Target, a phosphoglycerate kinase sequence from Stenotrophomonas (possibly a single domain): MGLDMFAGKTRKDVVDNTAVPIMEWRKHPDLHGYMQALYASRSGCKDPMKFNKKPLFLSRQDLEDLRQAVLSGQLPKTEGHFFGESLPEEQHFDLIFIDGACRLIDQGWNVFYDSWW

Starting antibody Fv, numbered sequentially along each chain: VH: DVQLQESGPSLVKPSQTLSLTCSVTGDSVERRYWSWIRKFPGNRLEYMGYVSYSGSTYYNPSLKSRISITRDTSKNQYYLDLNSVTTEDTATYYCANFQLQYWGQGTLVTVSA VL: DIVLTQSPATLSVTPGNSVSLSCRASQSVTYYLHWYQQKSHESPRLLIKYASYSESGIPSRFSGSGSGTDFTLSINSVETEDFGMYFCQQSLDQPWTFGGGTKLEIK

Folding the sequences together gives this model.
Amino acid sequence: MGLDMFAGKTRKDVVDNTAVPIMEWRKHPDLHGYMQALYASRSGCKDPMKFNKKPLFLSRQDLEDLRQAVLSGQLPKTEGHFFGESLPEEQHFDLIFIDGACRLIDQGWNVFYDSWW
Amino acid sequence: DVQLQESGPSLVKPSQTLSLTCSVTGDSVERRYWSWIRKFPGNRLEYMGYVSYSGSTYYNPSLKSRISITRDTSKNQYYLDLNSVTTEDTATYYCANFQLQYWGQGTLVTVSA
Amino acid sequence: DIVLTQSPATLSVTPGNSVSLSCRASQSVTYYLHWYQQKSHESPRLLIKYASYSESGIPSRFSGSGSGTDFTLSINSVETEDFGMYFCQQSLDQPWTFGGGTKLEIK
């Protein structure tokens, strides 16, 4: 039990059984909190429970914004039931994710974040 | 700690279905991606596919018409079925987690008459 | 499929010397390249993930470098327990693929 986090790619504008995983995080709540805030700003939905198991597509601009937040140490400090704590080394894997995701978008893929908590 | 253990027959006849079980402890089959990989004689490794936390699957196109990966979350197990096997399917079969960080010990399956 | 080409196929080394193993991808995988060791009768063991990050418990004499299409696994001062097969694996695109391996053997 706890925060499970995934990123994937698809050629479609929805996540179905053709989606392909590209990254996984376990208990990186500050990244999750960033994604939650992005989802809320787009959907108008403020209930965090509605984000559970809801894919969030990330544009190239979203990934560049995320890169800036990661590099400047501005991921929101986030807590939740069994979410754990983000470790300093997660910054490196966040940046690796962003680099790969940007390349995939340049190749015509759509990239998304998903979570289970 | 995550542990994976393959089980199933070590000998399968051509044209039959090869069926293997992966038992997982220390993590939940329901919540993650879980993989099958095989290693042929001669040290060639092939990623076969996965089953996801949503129950969706990916199959290597080289195997798509013959492979099925399923799961039973109540038993914390997932399964490999490979139909219509030939001697070219002789390999050591591994189950592994998504990141290929934790592997089972492997089970050699020989396909012969 | 992304083809990973490992060289050399076999590398003979005297314990104590240092070696480098090469993996080249047919197209860029950015940093999504991982290194495994497999000794006789054992399962693959993850050594280096995402080009340069050591897995927990891996001796510091193992290091990785590279990005894009060209990657290197370095073993500084090879020990007798290091002999075996080494594989690279990419995880940017499905199907995930492995290199053909480099056998590290005693000279």
């Amino acid at each position: 039990m706890g925060l499970d986090m995934f990123a994937g790619k698809t050629r479609k504008d929805v996540v179905d059984n053709t989606a392909v995983p590209i990254m996984e995080w376990r208990k990186h709540p500050d990244l999750h909190g960033y994604m939650q805030a992005l989802y809320a700003s787009r959907s108008g939905c403020k209930d965090p429970m509605k984000f559970n198991k809801k894919p969030l597509f990330l544009s190239r601009q979203d990934l560049e914004d995320l890169r800036q937040a990661v590099l400047s140490g501005q991921l929101p400090k986030t807590e939740g039931h069994f979410f754990g704590e983000s470790l300093p080394e997660e910054q490196h894997f966040d940046l690796i994710f962003i680099d790969g995701a940007c390349r995939l978008i340049d190749q015509g893929w759509n990239v998304f974040y998903d979570s289970w908590w | 700690d995550v542990q994976l253990q393959e089980s199933g027959p070590s000998l399968v006849k051509p044209s039959q279905t090869l069926s293997l079980t992966c038992s997982v402890t220390g993590d939940s089959v329901e919540r993650r991606y879980w993989s099958w990989i095989r290693k042929f004689p001669g040290n060639r490794l092939e990623y076969m596919g996965y089953v996801s936390y949503s129950g969706s699957t990916y199959y290597n196109p080289s195997l798509k018409s013959r492979i099925s990966i399923t799961r039973d979350t109540s038993k914390n197990q997932y399964y490999l079925d490979l139909n219509s096997v030939t001697t070219e399917d002789t390999a050591t079969y591994y189950c592994a987690n998504f990141q290929l960080q934790y592997w089972g010990q492997g089970t050699l399956v020989t396909v012969s008459a | 499929d992304i083809v990973l080409t490992q060289s050399p196929a076999t590398l003979s080394v005297t314990p104590g010397n240092s070696v480098s193993l090469s993996c080249r991808a047919s197209q860029s995988v950015t940093y999504y390249l991982h290194w495994y060791q497999q000794k006789s009768h054992e399962s693959p063991r993850l050594l280096i993930k995402y080009a340069s990050y050591s897995e927990s418990g891996i001796p510091s004499r193992f290091s990785g470098s590279g990005s894009g299409t060209d990657f290197t696994l370095s073993i500084n001062s090879v020990e007798t327990e290091d002999f075996g097969m080494y594989f690279c694996q990419q995880s940017l695109d499905q199907p995930w693929t492995f290199g053909g391996g480099t056998k590290l053997e005693i000279k």

The site had two parts. The heavy chain lay against the target's strands and loops, including D4, F6, W116 and the stretch from N17 to R26. The light chain mainly covered a target helix carrying F93, I96, G100 and R103. Every structure and binding effect here was predicted from modelled interfaces, not measured.

The first step combined heavy-chain Y50→F and Y53→R, both in CDR-H2, and predicted binding improved. F50 gave up the tyrosine's hydrogen bond to the backbone of target A19 but touched V20 as well as P21, a nonpolar patch suited to a plain ring. R53 still lay against target F6 and W116, as arginine's flat guanidinium group can, though the hydrogen bond to D114 was gone. Neither lost bond seemed essential, but the swaps could not be credited separately. The pair became the incumbent.

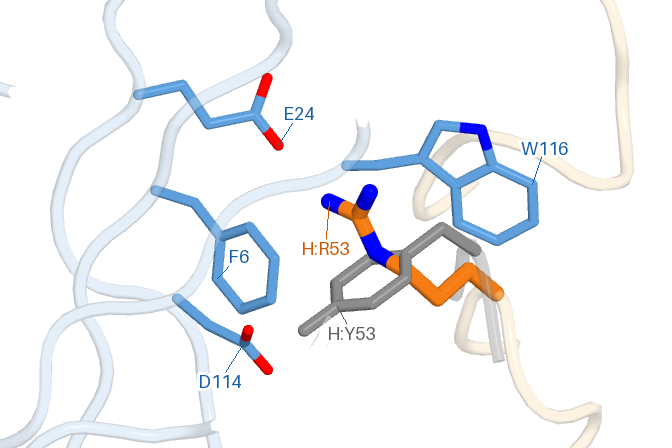
Heavy-chain Y53→R near target F6, E24, D114 and W116, with the old side chain gray, the new one orange and target residues blue. Here and below, any dashes link polar atoms that lie close in one sampled model; the text goes by what most predictions agree on, which may be fewer bonds.

Light-chain T30→D, in CDR-L1, was computed to be strongly unfavorable. The threonine had rested on the target helix at D99, G100 and R103; with aspartate, the model could not place the antibody reliably. A carboxylate might have paired with R103, but repulsion from D99 and the cost of burying a charge plausibly mattered more. T30 stayed.

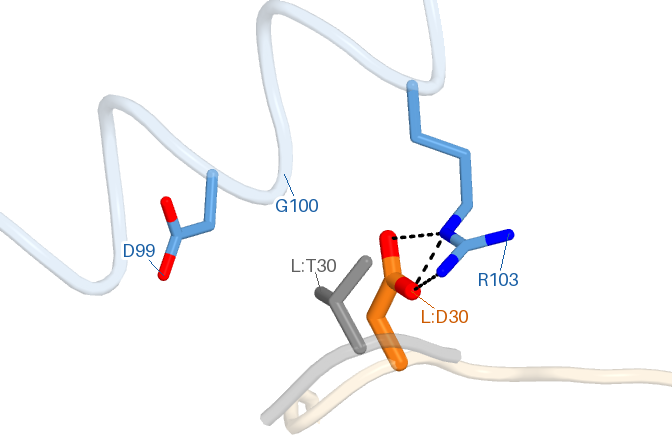
Light-chain T30→D beside target D99, G100 and R103.

With heavy-chain Y33→F and light-chain Y50→H, the modelled interaction got much weaker. F33, in CDR-H1, kept target P21 and added F6. H50, in CDR-L2, held on to target M23 and I96 but lost F93. The smaller, more polar ring may have covered this hydrophobic patch poorly, although the swaps were not tested apart. Both were dropped.

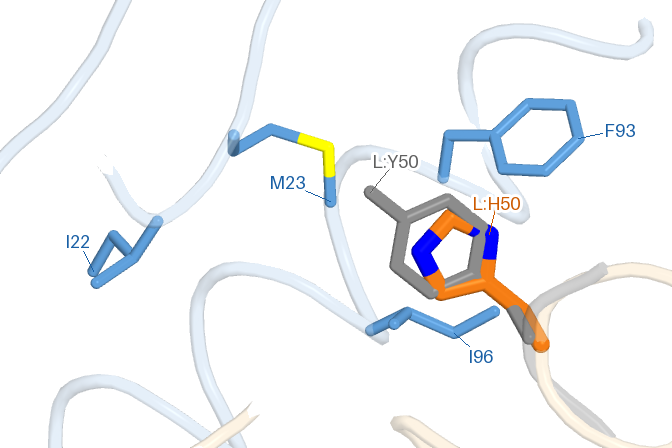
Light-chain Y50→H among target I22, M23, F93 and I96.

Next came light-chain L92→W in CDR-L3, which reduced predicted binding. The indole kept the leucine's contacts with target G100 and L104 and reached R103, but the backbone hydrogen bond to K9 disappeared. Light-chain T30 and Y31 also lost some contact with the helix, suggesting that the bulk disturbed its neighbors. A new salt bridge from heavy-chain R53 to target D114 did not compensate, and leucine was retained.

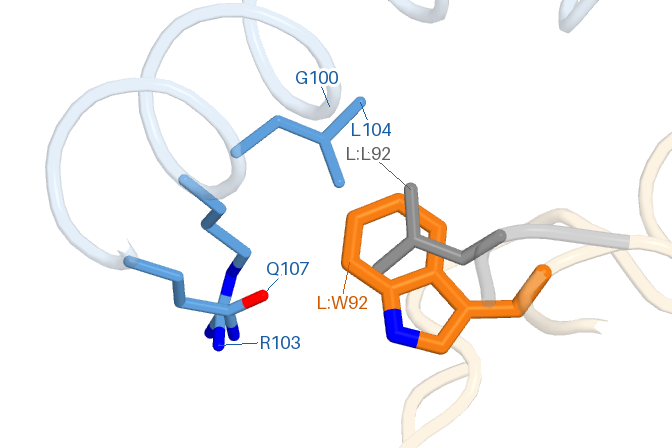
Light-chain L92→W against target G100, R103, L104 and Q107.

Light-chain S28→Q, in CDR-L1, left predicted binding essentially unchanged. Glutamine still touched target R103, but without the backbone hydrogen bond made by the serine residue. That bond apparently contributed little, or the longer side chain offset its loss. The incumbent kept S28.

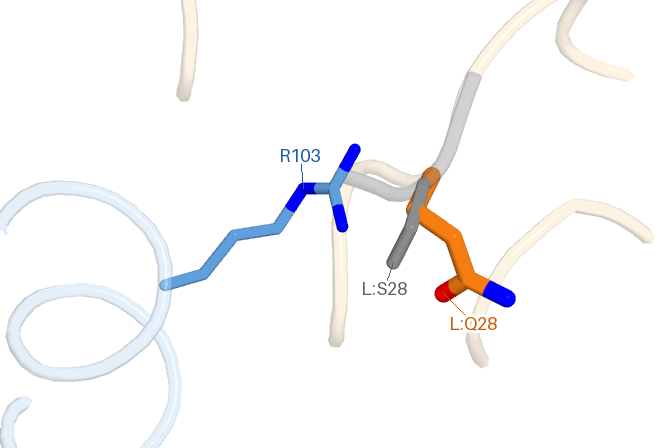
Light-chain S28→Q next to target R103.

Heavy-chain F50→W together with light-chain S28→W was predicted to destabilize the complex. W50 met the same target residues as before, V20 and P21, while W28 lay against R103 without the backbone bond. Since glutamine had lost that bond harmlessly, the contacts did not explain the decline. Either indole may have been too bulky, and neither was kept.

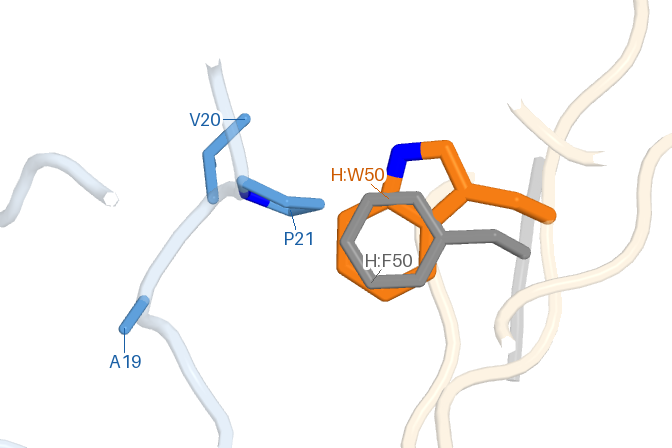
Heavy-chain F50→W over target A19, V20 and P21.

The following step joined heavy-chain Y33→R and S54→E with light-chain Y32→F, and the modelled interaction got stronger. Where tyrosine had touched only target P21, R33 lay along F6 and P21 and formed a salt bridge with E24. This suited arginine, with its nonpolar stem and charged tip. Position 54, in CDR-H2, had no persistent target contact before or after. Light-chain F32, in CDR-L1, stayed on target I96 and G100 and exchanged I22 for M23, while light-chain Q27 gained a hydrogen bond to target Q107. The salt bridge was an appealing explanation, but no swap was isolated. All three entered the incumbent.

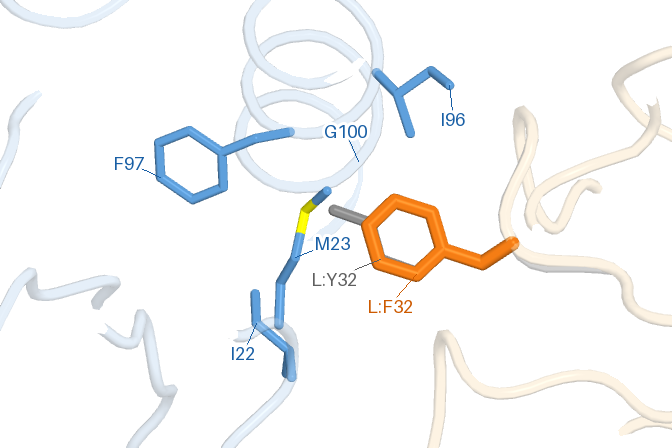
Light-chain Y32→F among target I22, M23, I96, F97 and G100.

Light-chain S28→F and F32→L made the antibody far less likely to bind, by the model. The pose shifted: F28 left target R103 and only grazed Q107, and L32 touched I22 in place of M23, I96 and G100. Across the interface, heavy-chain R31 lost its salt bridge to target D4, and heavy-chain R33 came off F6 and P21. The ring at light-chain 32 may have helped seat the whole Fv, though F28 could also have driven the movement. The incumbent stood.

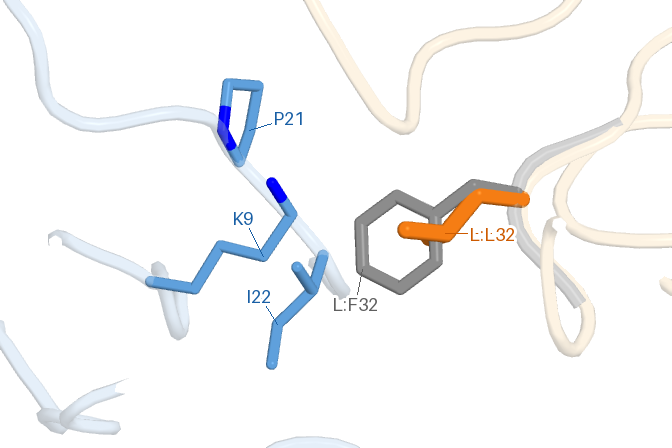
Light-chain F32→L near target K9, P21 and I22, with the old binder laid onto the new pose.

For light-chain F32→H with L92→I, predicted binding fell sharply. No dependable pose emerged, so there were no new contacts to read. The original residues had together covered target M23, I96, G100, R103 and L104, a largely nonpolar surface. A polar imidazole, a side chain branching closer to the backbone, or both may have spoiled that fit. Neither was carried forward.

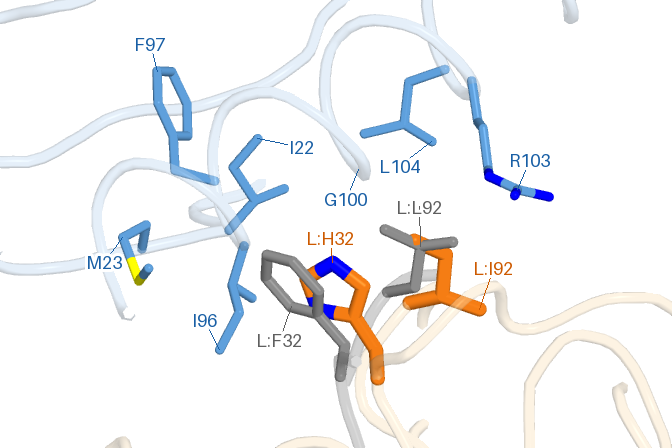
Light-chain L92→I and F32→H facing target I22, M23, I96, F97, G100, R103 and L104.

Heavy-chain S52→R, in CDR-H2, was predicted to stabilize the complex. Serine had made no lasting contact, whereas arginine reached the target loop and hydrogen-bonded to the backbone of N17 and A19. Exposed backbone carbonyls are good partners for a long side chain rich in donors. Light-chain F32 lost target M23, but the lone swap still gave a net gain, and R52 joined the incumbent.

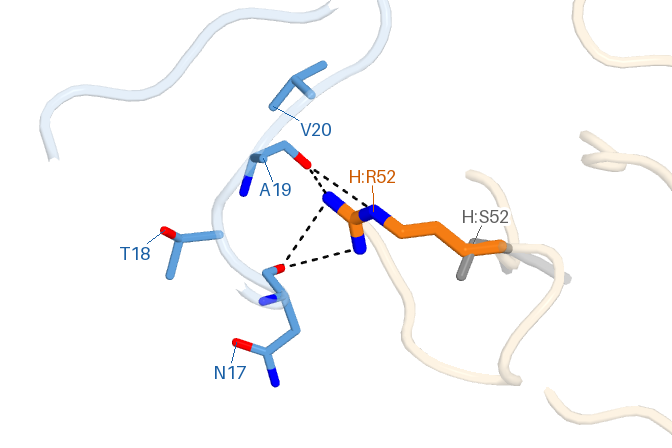
Heavy-chain S52→R at target N17, T18, A19 and V20.

Heavy-chain E30→G, in CDR-H1, made no appreciable difference to predicted binding. Glutamate had no regular partner, and glycine only brushed target W116, as might be expected at the rim of an interface. The swap was not adopted.

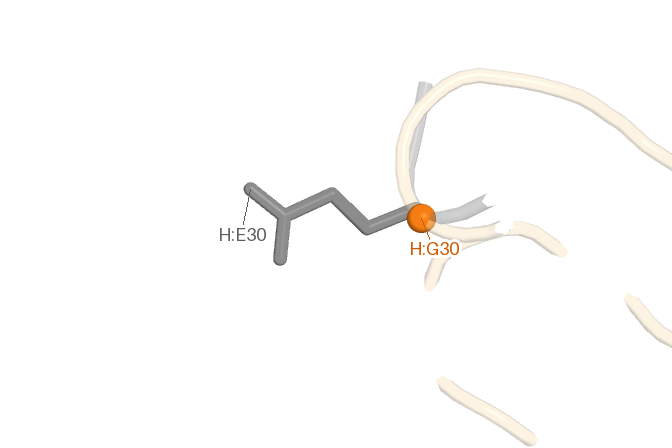
Heavy-chain E30→G, with no target residue close enough to be drawn.

The combination of heavy-chain R31→S and S56→D with light-chain L92→V was computed to be highly unfavorable. R31 had formed a salt bridge with target D4, bonded to the backbone of G2 and leaned on M1 and W116; serine kept only a faint touch on D4. D56 lost the serine's marginal contact with target N17, and nearby heavy-chain R52 lost its bonds to that loop, perhaps diverted by the new acid. Light-chain V92 kept the backbone bond to target K9 and the contact with L104, but no longer reached G100 or R103. Any of these losses could have contributed, and all three swaps were discarded.

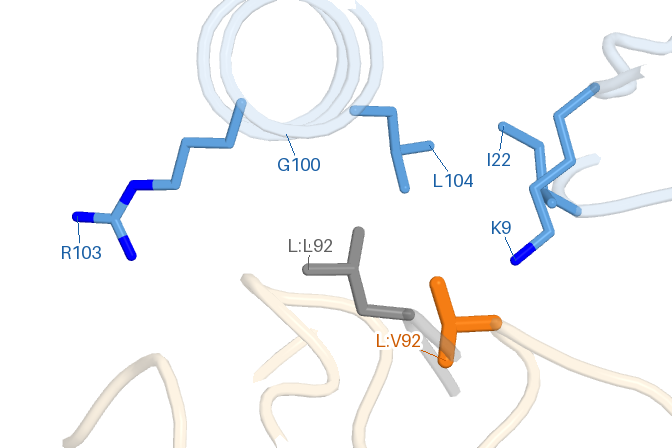
Light-chain L92→V near target K9, I22, G100, R103 and L104.

Heavy-chain E30→K and F98→R came next and were computed to be favorable. K30 merely skimmed target W116. In CDR-H3, R98 replaced the phenyl ring's contact with target P21 by a hydrogen bond to that residue's backbone. Light-chain D93 lost its salt bridge to target K9, which was apparently affordable. Because removing E30 had earlier been neutral, R98 seemed the likelier contributor, but lysine's added charge was never tested alone. Both were carried forward.

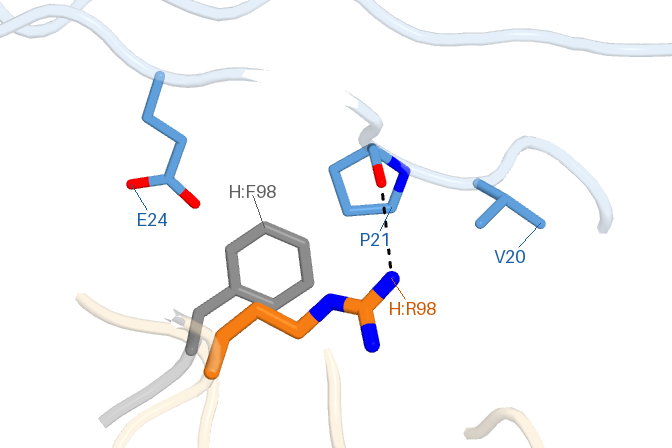
Heavy-chain F98→R beside target V20, P21 and E24.

Swapping heavy-chain F50→V and S56→Y along with light-chain Q94→R greatly reduced predicted binding. The original residues had touched target P21, N17 and V20, respectively, and the variant had no trustworthy pose. Valine may have left a gap over P21, tyrosine may have crowded the loop, or the CDR-L3 arginine may have come too near target K9. These possibilities could not be separated, and the incumbent remained.

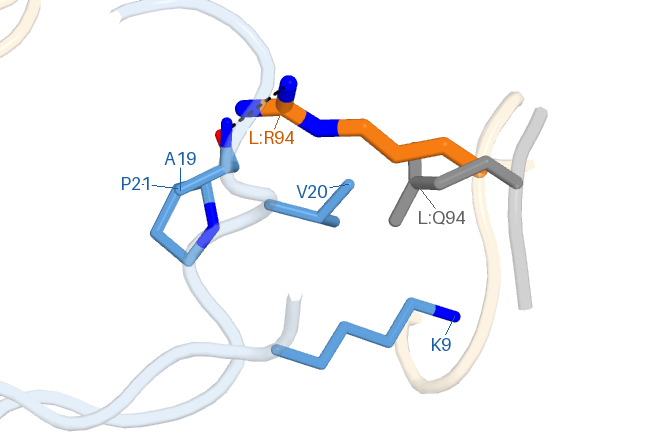
Light-chain Q94→R near target K9, A19, V20 and P21.

After heavy-chain R31→F and R53→F plus light-chain Y53→R, the complex was predicted to be much less stable. The model settled on no clear arrangement. Both heavy-chain arginines had flanked target W116, and a phenyl ring could not reproduce R31's salt bridge to D4. Light-chain Y53, in CDR-L2, had lain against target E89 and F93, so an aromatic contact was given up there too. The result fitted a need for R31 without establishing it, and the swaps were set aside.

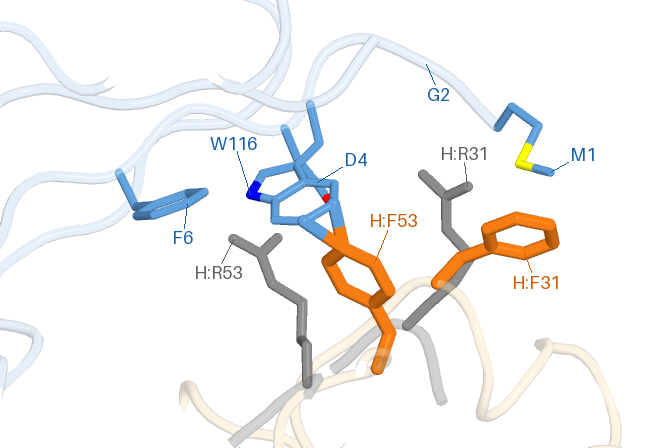
Heavy-chain R31→F and R53→F around target M1, G2, D4, F6 and W116.

Heavy-chain F50→Y and light-chain F32→Y restored two starting residues, and the modelled interaction became far weaker. Heavy-chain Y50 touched target P21 without recovering its original bond to A19. Light-chain Y32 gained target I22 and M23 but left G100. Heavy-chain R98 lost its bond to the P21 backbone and light-chain L92 lost G100, although the salt bridge from light-chain D93 to target K9 returned. At least one added hydroxyl apparently fitted poorly in the remodelled interface, and both phenylalanines were kept.

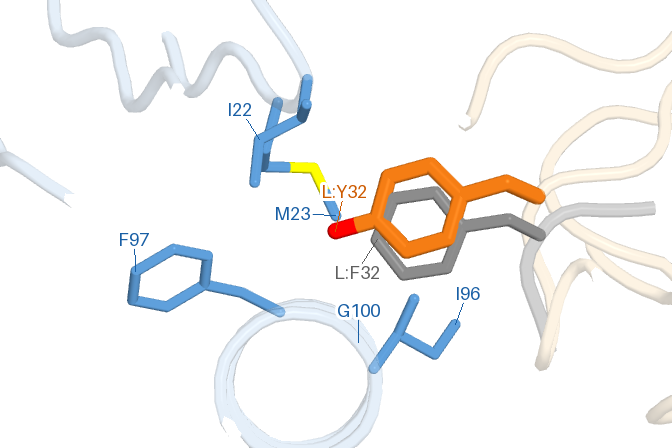
Light-chain F32→Y among target I22, M23, I96, F97 and G100.

That incumbent was the best design overall, with a confidently modelled interface and far better predicted binding than the start. It carried heavy-chain E30→K, Y33→R, Y50→F, S52→R, Y53→R, S54→E and F98→R, and light-chain Y32→F.

Final sequence: VH: DVQLQESGPSLVKPSQTLSLTCSVTGDSVKRRRWSWIRKFPGNRLEYMGFVRREGSTYYNPSLKSRISITRDTSKNQYYLDLNSVTTEDTATYYCANRQLQYWGQGTLVTVSA VL: DIVLTQSPATLSVTPGNSVSLSCRASQSVTYFLHWYQQKSHESPRLLIKYASYSESGIPSRFSGSGSGTDFTLSINSVETEDFGMYFCQQSLDQPWTFGGGTKLEIK

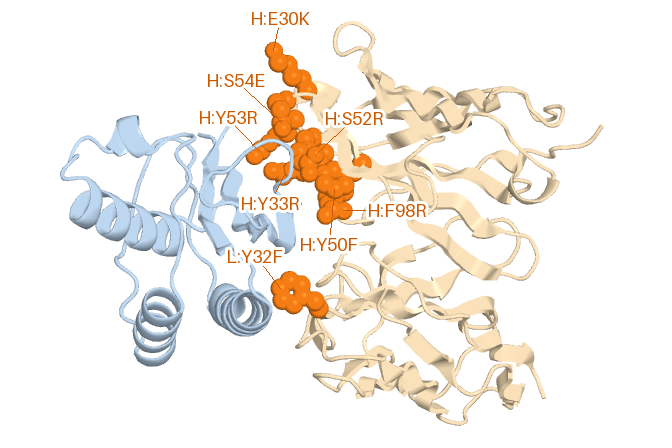
The final complex, with the target pale blue, the binder pale orange and side chains that differ from the start as orange spheres.

On the target's strands and loop, the predictions favored long, positively charged hydrogen-bond donors. Heavy-chain R31 and R32 paired with target D4, R33 with E24, and R52 and R98 bonded to backbone at N17, A19 and P21. Heavy-chain R53 lay against target W116, and F50 supplied a plain ring over P21. Among the gains, only R52 was demonstrated alone.

On the target helix, the predictions favored uncharged, closely fitting side chains: light-chain Y50 and Y53 at F93, F32 over I96 and G100, L92 at G100 and L104, and T30 beside D99. Light-chain 28 tolerated glutamine, and heavy-chain 30 was permissive. The clearest things to avoid were aspartate at light-chain 30 and tryptophan at light-chain 92. Evidence from combined swaps also argued against replacing heavy-chain R31, putting large rings at light-chain 28, or departing from the chosen residues at heavy-chain 50 and light-chain 32, 50 and 92, even by as little as restoring both tyrosine hydroxyls.